User: An isoleucine on a loop of my target, the glutathione-dependent peroxiredoxin from Oceanicaulis, is surrounded by three tyrosines and a methionine from an 86-residue minibinder.

The target sequence is: MKVILGQRIPDVYVGHLDEAGSPVSISLRGILDQGTHIVIGVPGAFTPICTKRHLPRFIEKAPALKQSGFDQISCIVSNDPFAVDQWRRQIDPEGRLQFYADGPMAFSRWFGLTETLPDHLHMGERSKRYLLIVRNGVVQRVNIERTVIEFTCTGPEDLDADSLAF

The starting binder is: GSSDREAFLEGFQRIVDLFDEGDIDGTIEALREMVEFFEEKGYVDKDEVYPYFYDFMESDEFNDAMSQDDFDEFSRLYSRLLDVAQ

Backbone model:
């Protein structure tokens, strides 16, 4: 596995839709270079564990996490921005988290955080389920699920911005 | 071998049957029994295990029926099974 802890966030671009519904490209490094961030990588919009377990826990905890010192909680999704925007509208209508489309998986591939799903699913290669804590553009914590159907170490329950004093 | 595959399939069918009956505690216990069985053997085939658990755990029915505590226990047991999967 590629060394991740202590690495600088790569200079990659991710997508989202603007107010007019048009795709726009944004620098992930530009977002994460300042402050303390939670970054969540997920295998896909609308998939059941992402939709019913992983994201709802973060959405529920987001106010407390931000109060504890996290500036932003960002979700990197292995889909195009149109799918990601529809998913975000359904699960996080109040906009507690930020959602970024990374259909090419430029971010997850850079860290070696992808997984090929079983052929019968017709999903191909997807981002693993992972959590990074990034402070001032540098990875301070890395939690990675072994498979996309596990959810054992990438939840919000043990995160504390003060305990991350690196 | 084929006896390990048969043991897995029988255990997995028991998990699904208990789940379909609405017996969530039994579902989790059946998984625990499977995990303990394969931990003693030291090996289970990853390619036979993962597709079955993916289809089961990545379904609306599973996620709607499981409380968060039950999901967490089921997921931890599945992670133990993966420790002996190759």
């Amino acid at each position: 596995m590629k060394v991740i802890l202590g690495q600088r966030i790569p200079d990659v671009y991710v997508g989202h839709l603007d107010e007019a519904g048009s795709p726009v490209s944004i620098s992930l490094r530009g977002i994460l270079d300042q402050g303390t961030h939670i970054v969540i990588g997920v295998p896909g919009a609308f998939t059941p564990i992402c939709t019913k377990r992983h994201l709802p826990r973060f959405i529920e905890k987001a106010p407390a996490l931000k109060q504890s010192g996290f500036d932003q909680i960002s979700c990197i999704v292995s889909n195009d921005p149109f799918a990601v925007d529809q998913w975000r509208r359904q699960i996080d209508p109040e906009g507690r988290l930020q959602f970024y489309a990374d259909g090419p998986m430029a971010f997850s591939r850079w860290f070696g955080l992808t997984e090929t799903l079983p052929d019968h699913l017709h999903m191909g290669e997807r981002s693993k389920r992972y959590l990074l804590i990034v402070r001032n553009g540098v990875v301070q914590r890395v939690n990675i699920e072994r498979t996309v159907i596990e959810f054992t170490c990438t939840g919000p329950e043990d995160l504390d911005a003060d305990s991350l004093a690196f | 071998g084929s006896s390990d595959r048969e043991a897995f399939l029988e255990g997995f069918q028991r998990i699904v049957d208990l789940f379909d009956e609405g017996d969530i505690d039994g579902t989790i216990e059946a998984l625990r029994e499977m995990v303990e069985f394969f931990e003693e053997k030291g090996y289970v085939d990853k390619d036979e295990v993962y597709p079955y658990f993916y289809d089961f755990m990545e379904s609306d029915e599973f996620n709607d029926a499981m409380s968060q505590d039950d999901f967490d226990e089921f997921s931890r047991l599945y992670s133990r099974l993966l420790d002996v999967a190759q």

How do the two fit together?

Advisor: That isoleucine is target I149. Binder helix 3 covers it and the nearby L117, P118 and L121, while helix 5 follows the target loop from R146 to F151. Binder helix 4 and the start of helix 5 face the target's basic K52, R53 and R57. All structures and binding outcomes here are computed, not measured.

User: The first step combines P51S and S75Q. Binder P51, in helix 3, grazes target P118 and H120, and S75, in helix 5, hydrogen-bonds to the backbone of target F151. Is this variant a poorer binder than the start?

Advisor: No, it is predicted to be a far better binder, and it becomes the running best. Q75 hydrogen-bonds to the backbones of both target I149 and F151 and rests against E150 and F151, while S51 only brushes H120. Glutamine's longer reach probably helps, though this step cannot separate the two substitutions.

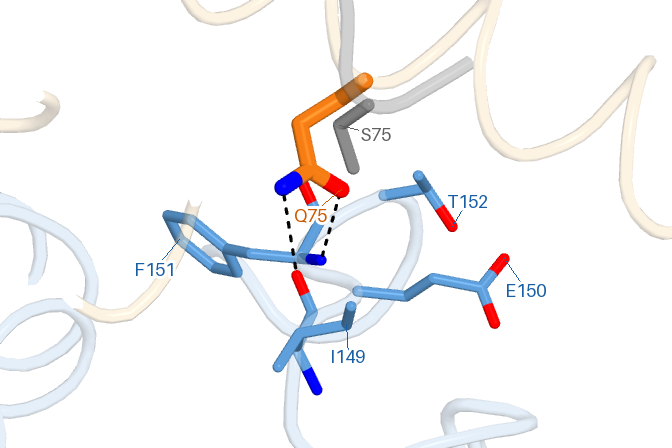
S75Q, with the old side chain in gray, the new one in orange, and target I149, E150, F151 and T152 in blue. Dashes in these pictures mark polar contacts in a single prediction; the description keeps to bonds found in a majority of the models.

User: Binder Y54, in helix 3, lies against target L117, L121, V148 and I149. N63, in helix 4, touches target K52 and hydrogen-bonds through its backbone to R53. Is binding worse or better with Y54W and N63D?

Advisor: Far worse in the prediction, so neither is kept. W54 trades target V148 for M123, and D63 gains a salt bridge to R53. The larger ring may fit poorly, or aspartate may be costly to bury despite its partner.

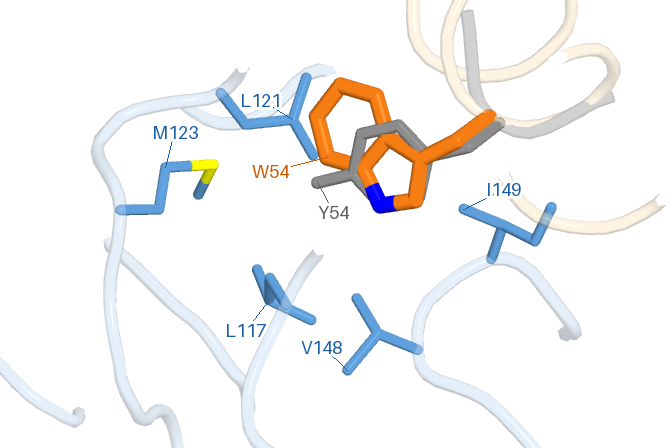
Y54W beside target L117, L121, M123, V148 and I149.

User: In the binder's loops, E58 touches target P48 and I49 and hydrogen-bonds to the I49 backbone, while the backbone of M66 bonds to target R53. What is the net effect of E58L with M66Q?

Advisor: A net loss in predicted binding. Q66 keeps the backbone bond, but L58 leaves target P48 and I49 for L121 and I149. Leucine's side chain cannot hydrogen-bond, so losing the link to I49 is a plausible cause.

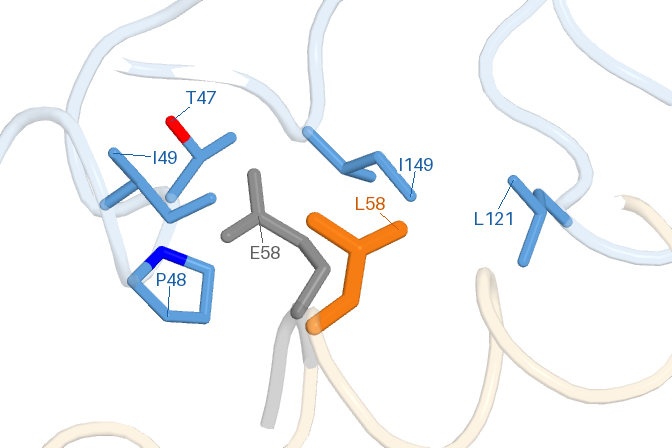
E58L with target P48, I49, L121 and I149.

User: Evaluate the effect on affinity of Y54V alone, which replaces the ring lying on target L117, L121, V148 and I149.

Advisor: Predicted affinity decreases. V54 touches target P118, L121 and I149 but misses L117 and V148. Valine is suitably nonpolar, yet seems too short to span the patch.

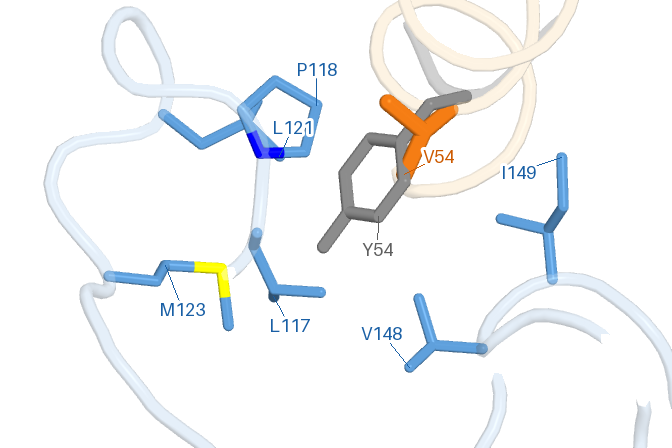
Y54V among target L117, P118, L121, V148 and I149.

User: Binder D55, in helix 3, touches and hydrogen-bonds to target H120, and N63 sits by target K52 and R53. Would swapping the running best for the variant with D55Y and N63Y improve our hit?

Advisor: No, it is a large predicted setback. Y55 bonds to the target H120 backbone and touches L121, and Y63 spreads over P48, I49, K52 and R53, but binder Q68 loses its hydrogen bond to R53. The extra bulk may disturb the polar contacts there.

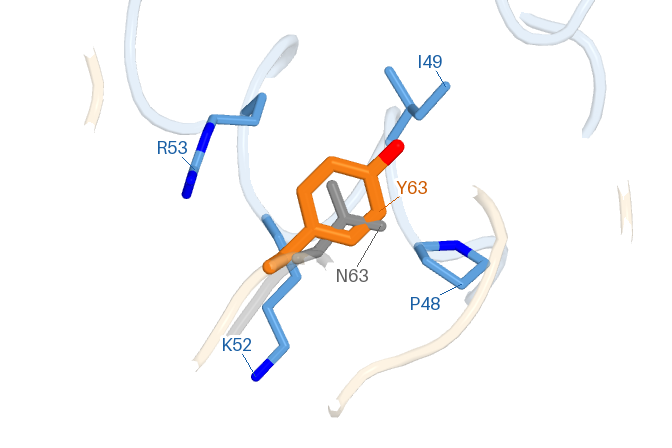
N63Y against target P48, I49, K52 and R53.

User: Binder D64, in helix 4, forms a salt bridge with target K52. Can D64Y be regarded as beneficial for engaging the target?

Advisor: No, it is modelled as detrimental. Y64 hardly reaches K52, and binder Q75 loses its bond to target I149. A neutral ring probably cannot replace a carboxylate facing a lysine.

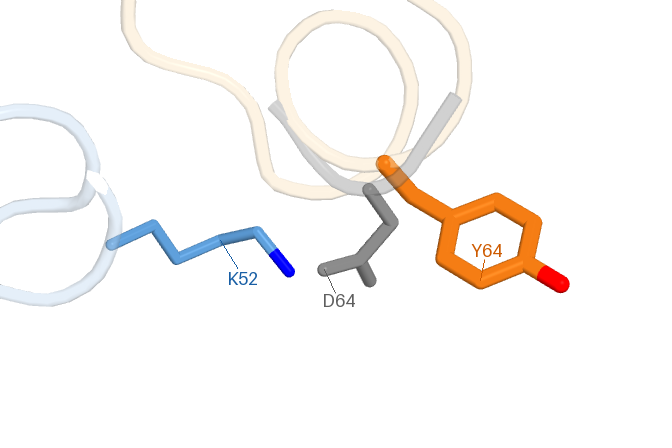
D64Y next to target K52.

User: N63S shortens the binder residue that leans on target K52 and bonds through its backbone to R53. Is this variant a poorer binder than the running best?

Advisor: Yes, it is predicted to be poorer, so asparagine stays. S63 retains both interactions, and the contacts do not explain the loss.

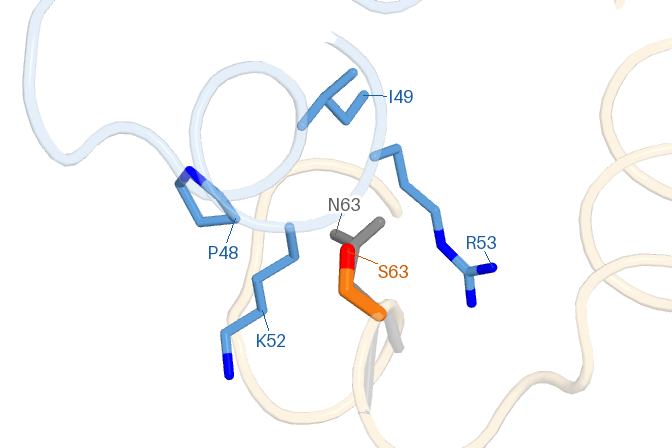
N63S near target P48, I49, K52 and R53.

User: Binder S59, in a loop, skims target P48, and F71, in helix 5, presses against target R53 and F151. Is binding worse or better with S59Y and F71M?

Advisor: Far worse, by prediction. The binder cannot be placed reliably, so there are no new contacts to read. Losing a flat ring suited to arginine and phenylalanine could be responsible, as could crowding the loop with tyrosine.

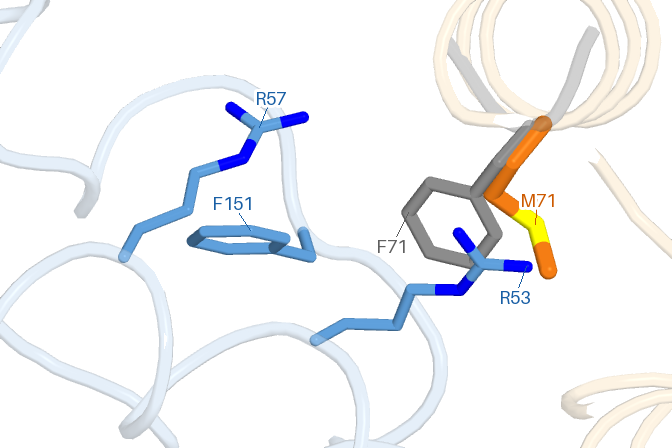
F71M with target R53, R57 and F151.

User: Binder Q75 bonds to the backbones of target I149 and F151 and touches E150. What is the net effect of altering the running best with Q75A?

Advisor: A net loss in computed binding. A75 makes no lasting contact with the target. This single substitution supports the idea that glutamine contributes by reaching the loop's backbone.

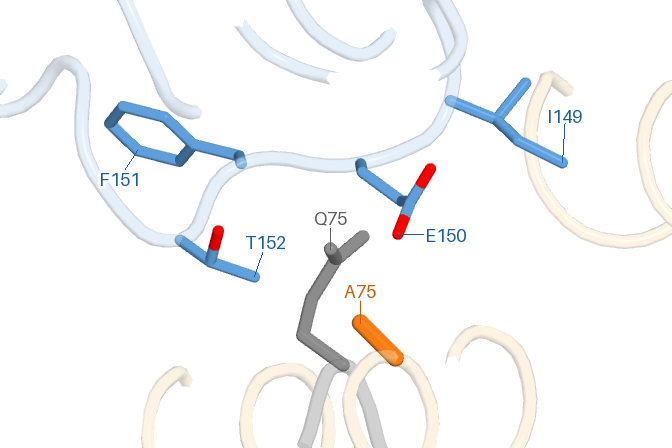
Q75A beside target I149, E150, F151 and T152.

User: Binder D55 hydrogen-bonds to target H120, and L82, in helix 5, rests on target R146. Evaluate the effect of D55N with L82M on affinity.

Advisor: Predicted affinity increases, and both join the running best. M82 stays against target R146 and adds a backbone hydrogen bond to it. N55 only grazes H120 and L121, while binder S51 takes up a bond to H120. Flexible methionine may settle better along the arginine, but either substitution could supply the gain.

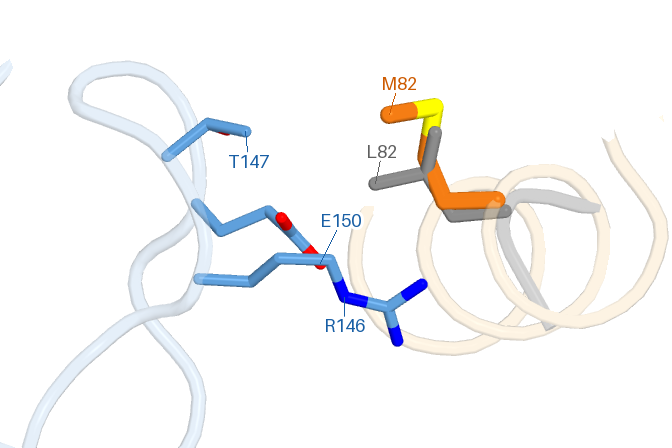
L82M with target R146, T147 and E150.

User: Binder Y54 still covers target L117, L121, V148 and I149, and N63 now touches target P48 as well as K52 and R53. Would swapping in Y54F and N63S improve our hit?

Advisor: No, the prediction is a setback. F54 keeps the tyrosine's partners and adds target M123, while S63 loses P48. Since N63S is unfavorable alone in an earlier step, it may account for this, leaving the worth of the tyrosine hydroxyl unsettled.

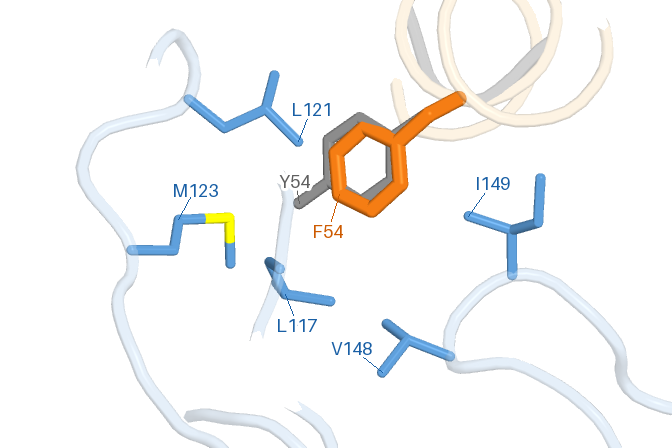
Y54F among target L117, L121, M123, V148 and I149.

User: Binder E58 holds the backbone of target I49 and touches P48, and F71 meets target R53 and F151. Can E58P with F71I be regarded as beneficial?

Advisor: No, the pair is predicted to be highly detrimental, and no trustworthy bound arrangement emerges. Proline removes the carboxylate and constrains the loop, while isoleucine removes the aromatic ring. Either might unseat the binder.

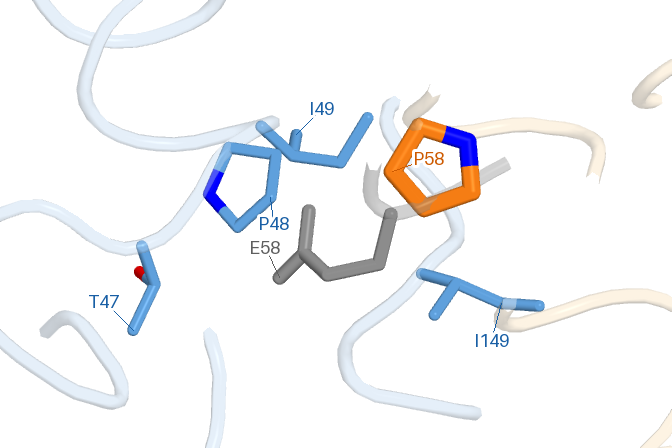
E58P near target T47, P48, I49 and I149.

User: Binder Y50, in helix 3, hydrogen-bonds to target E115 and touches P118, T147 and I149. Is the Y50F variant a poorer binder than the running best?

Advisor: No, it is predicted to bind better and becomes the running best. F50 gives up the E115 bond but adds target L117 and V148 to its other partners. Without the hydroxyl, the ring apparently settles further onto the nonpolar patch, outweighing that loss and the loss of binder S51's bond to H120.

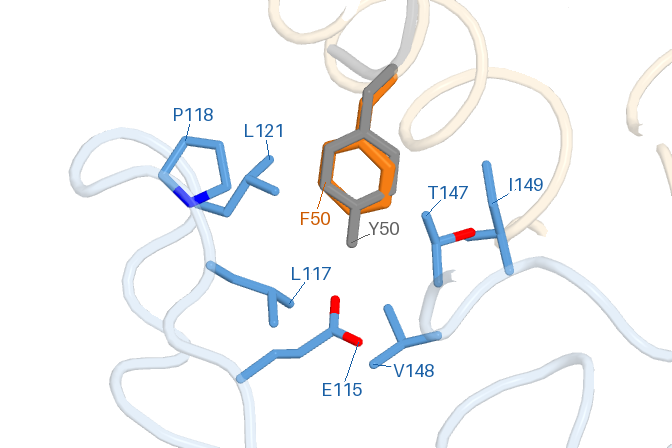
Y50F with target E115, L117, P118, T147, V148 and I149.

User: Binder D60, in helix 4, touches target K52, and M82 lies along target R146 with a backbone bond to it. Is binding worse or better with D60K and M82Y?

Advisor: Far worse, as modelled. K60 leaves target K52 and only brushes P48. Y82 touches R146 and T147 without the backbone bond, and binder S79 also loses its bond to R146. Repulsion between the lysines and crowding at the arginine are both plausible.

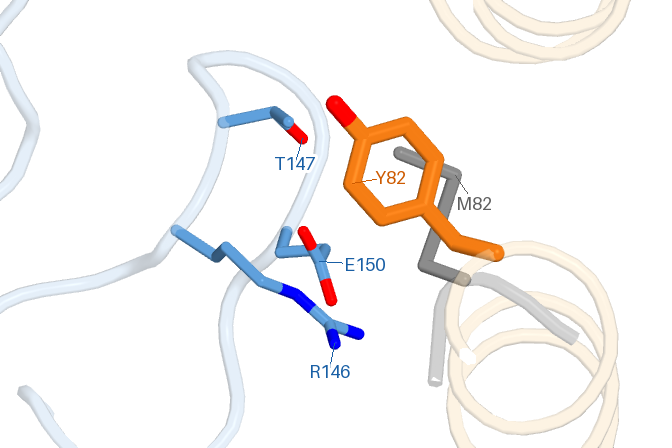
M82Y beside target R146, T147 and E150.

User: Y54Q puts an amide in place of the binder ring on target L117, L121, V148 and I149. What is the net effect?

Advisor: A large net loss in predicted binding. Q54 reaches only target L121 and I149, binder F50 loses L117, and binder E58 lets go of I49. A flexible polar side chain probably covers this patch poorly and unsettles its neighbors.

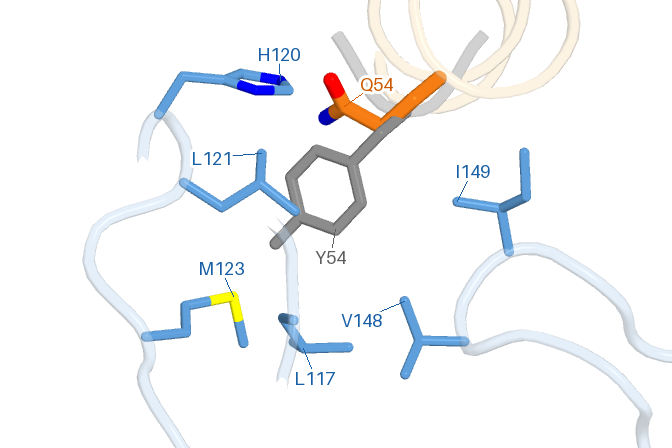
Y54Q among target L117, L121, V148 and I149.

User: Binder F50 contacts target L117, P118 and T147 through I149, and Y78, in helix 5, lies on target I149 and E150. Evaluate the effect of F50Q with Y78K on affinity.

Advisor: Predicted affinity falls steeply, so neither is kept. Q50 merely skims target E115, T147 and V148, while K78 keeps I149 and forms a salt bridge with E150. The new charge pair apparently cannot make up for removing two rings around I149.

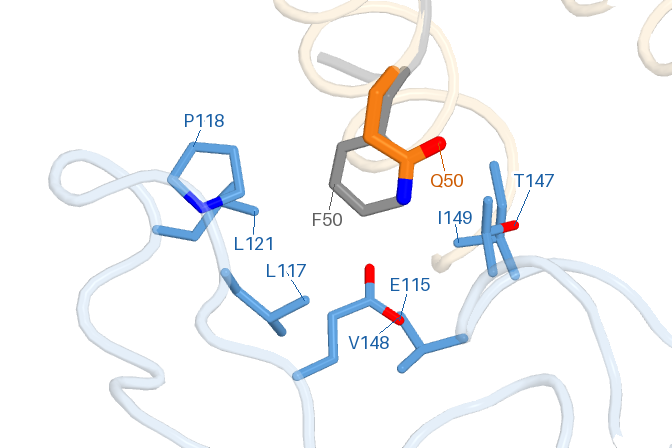
F50Q with target E115, L117, P118, T147, V148 and I149.

User: Which design is best overall, and what does this target want from a binder?

Advisor: The best carries Y50F, P51S, D55N, S75Q and L82M. It is predicted to bind far better than the start, with a confidently modelled interface.

Its sequence is: GSSDREAFLEGFQRIVDLFDEGDIDGTIEALREMVEFFEEKGYVDKDEVFSYFYNFMESDEFNDAMSQDDFDEFQRLYSRLMDVAQ

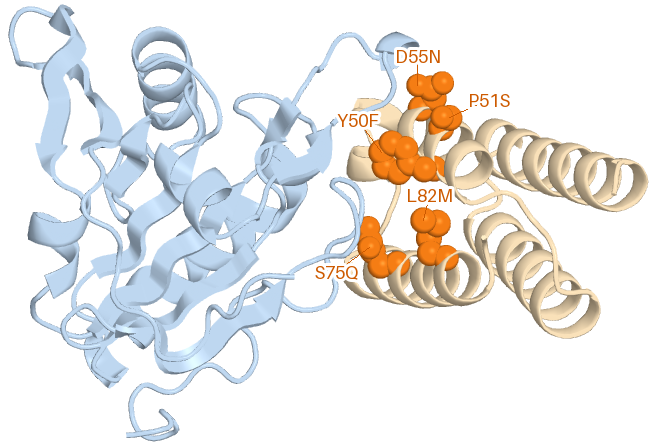
The whole final complex, with the target in pale blue, the binder in pale orange and the side chains that differ from the start as orange spheres.

The predictions favor aromatic cover for the nonpolar patch around target L117, V148 and I149, with phenylalanine at binder position 50 and tyrosine at 54. They also favor glutamine at 75 to reach the target loop's backbone, and asparagine at 63 and aspartate at 64 beside target K52.

Paired substitutions give less direct support for binder E58 at the target I49 backbone, D60 near K52, F71 against R53 and F151, Y78 on I149 and M82 along R146. Binder D72 and D83 form salt bridges with target R57 and R146, but neither is varied.

The predictions disfavor small or polar replacements for the ring at 54 and loss of the acid at 64. More tentatively, they disfavor glutamine at 50, lysine at 60, tyrosine at 63 or 82, and giving up the ring at 71.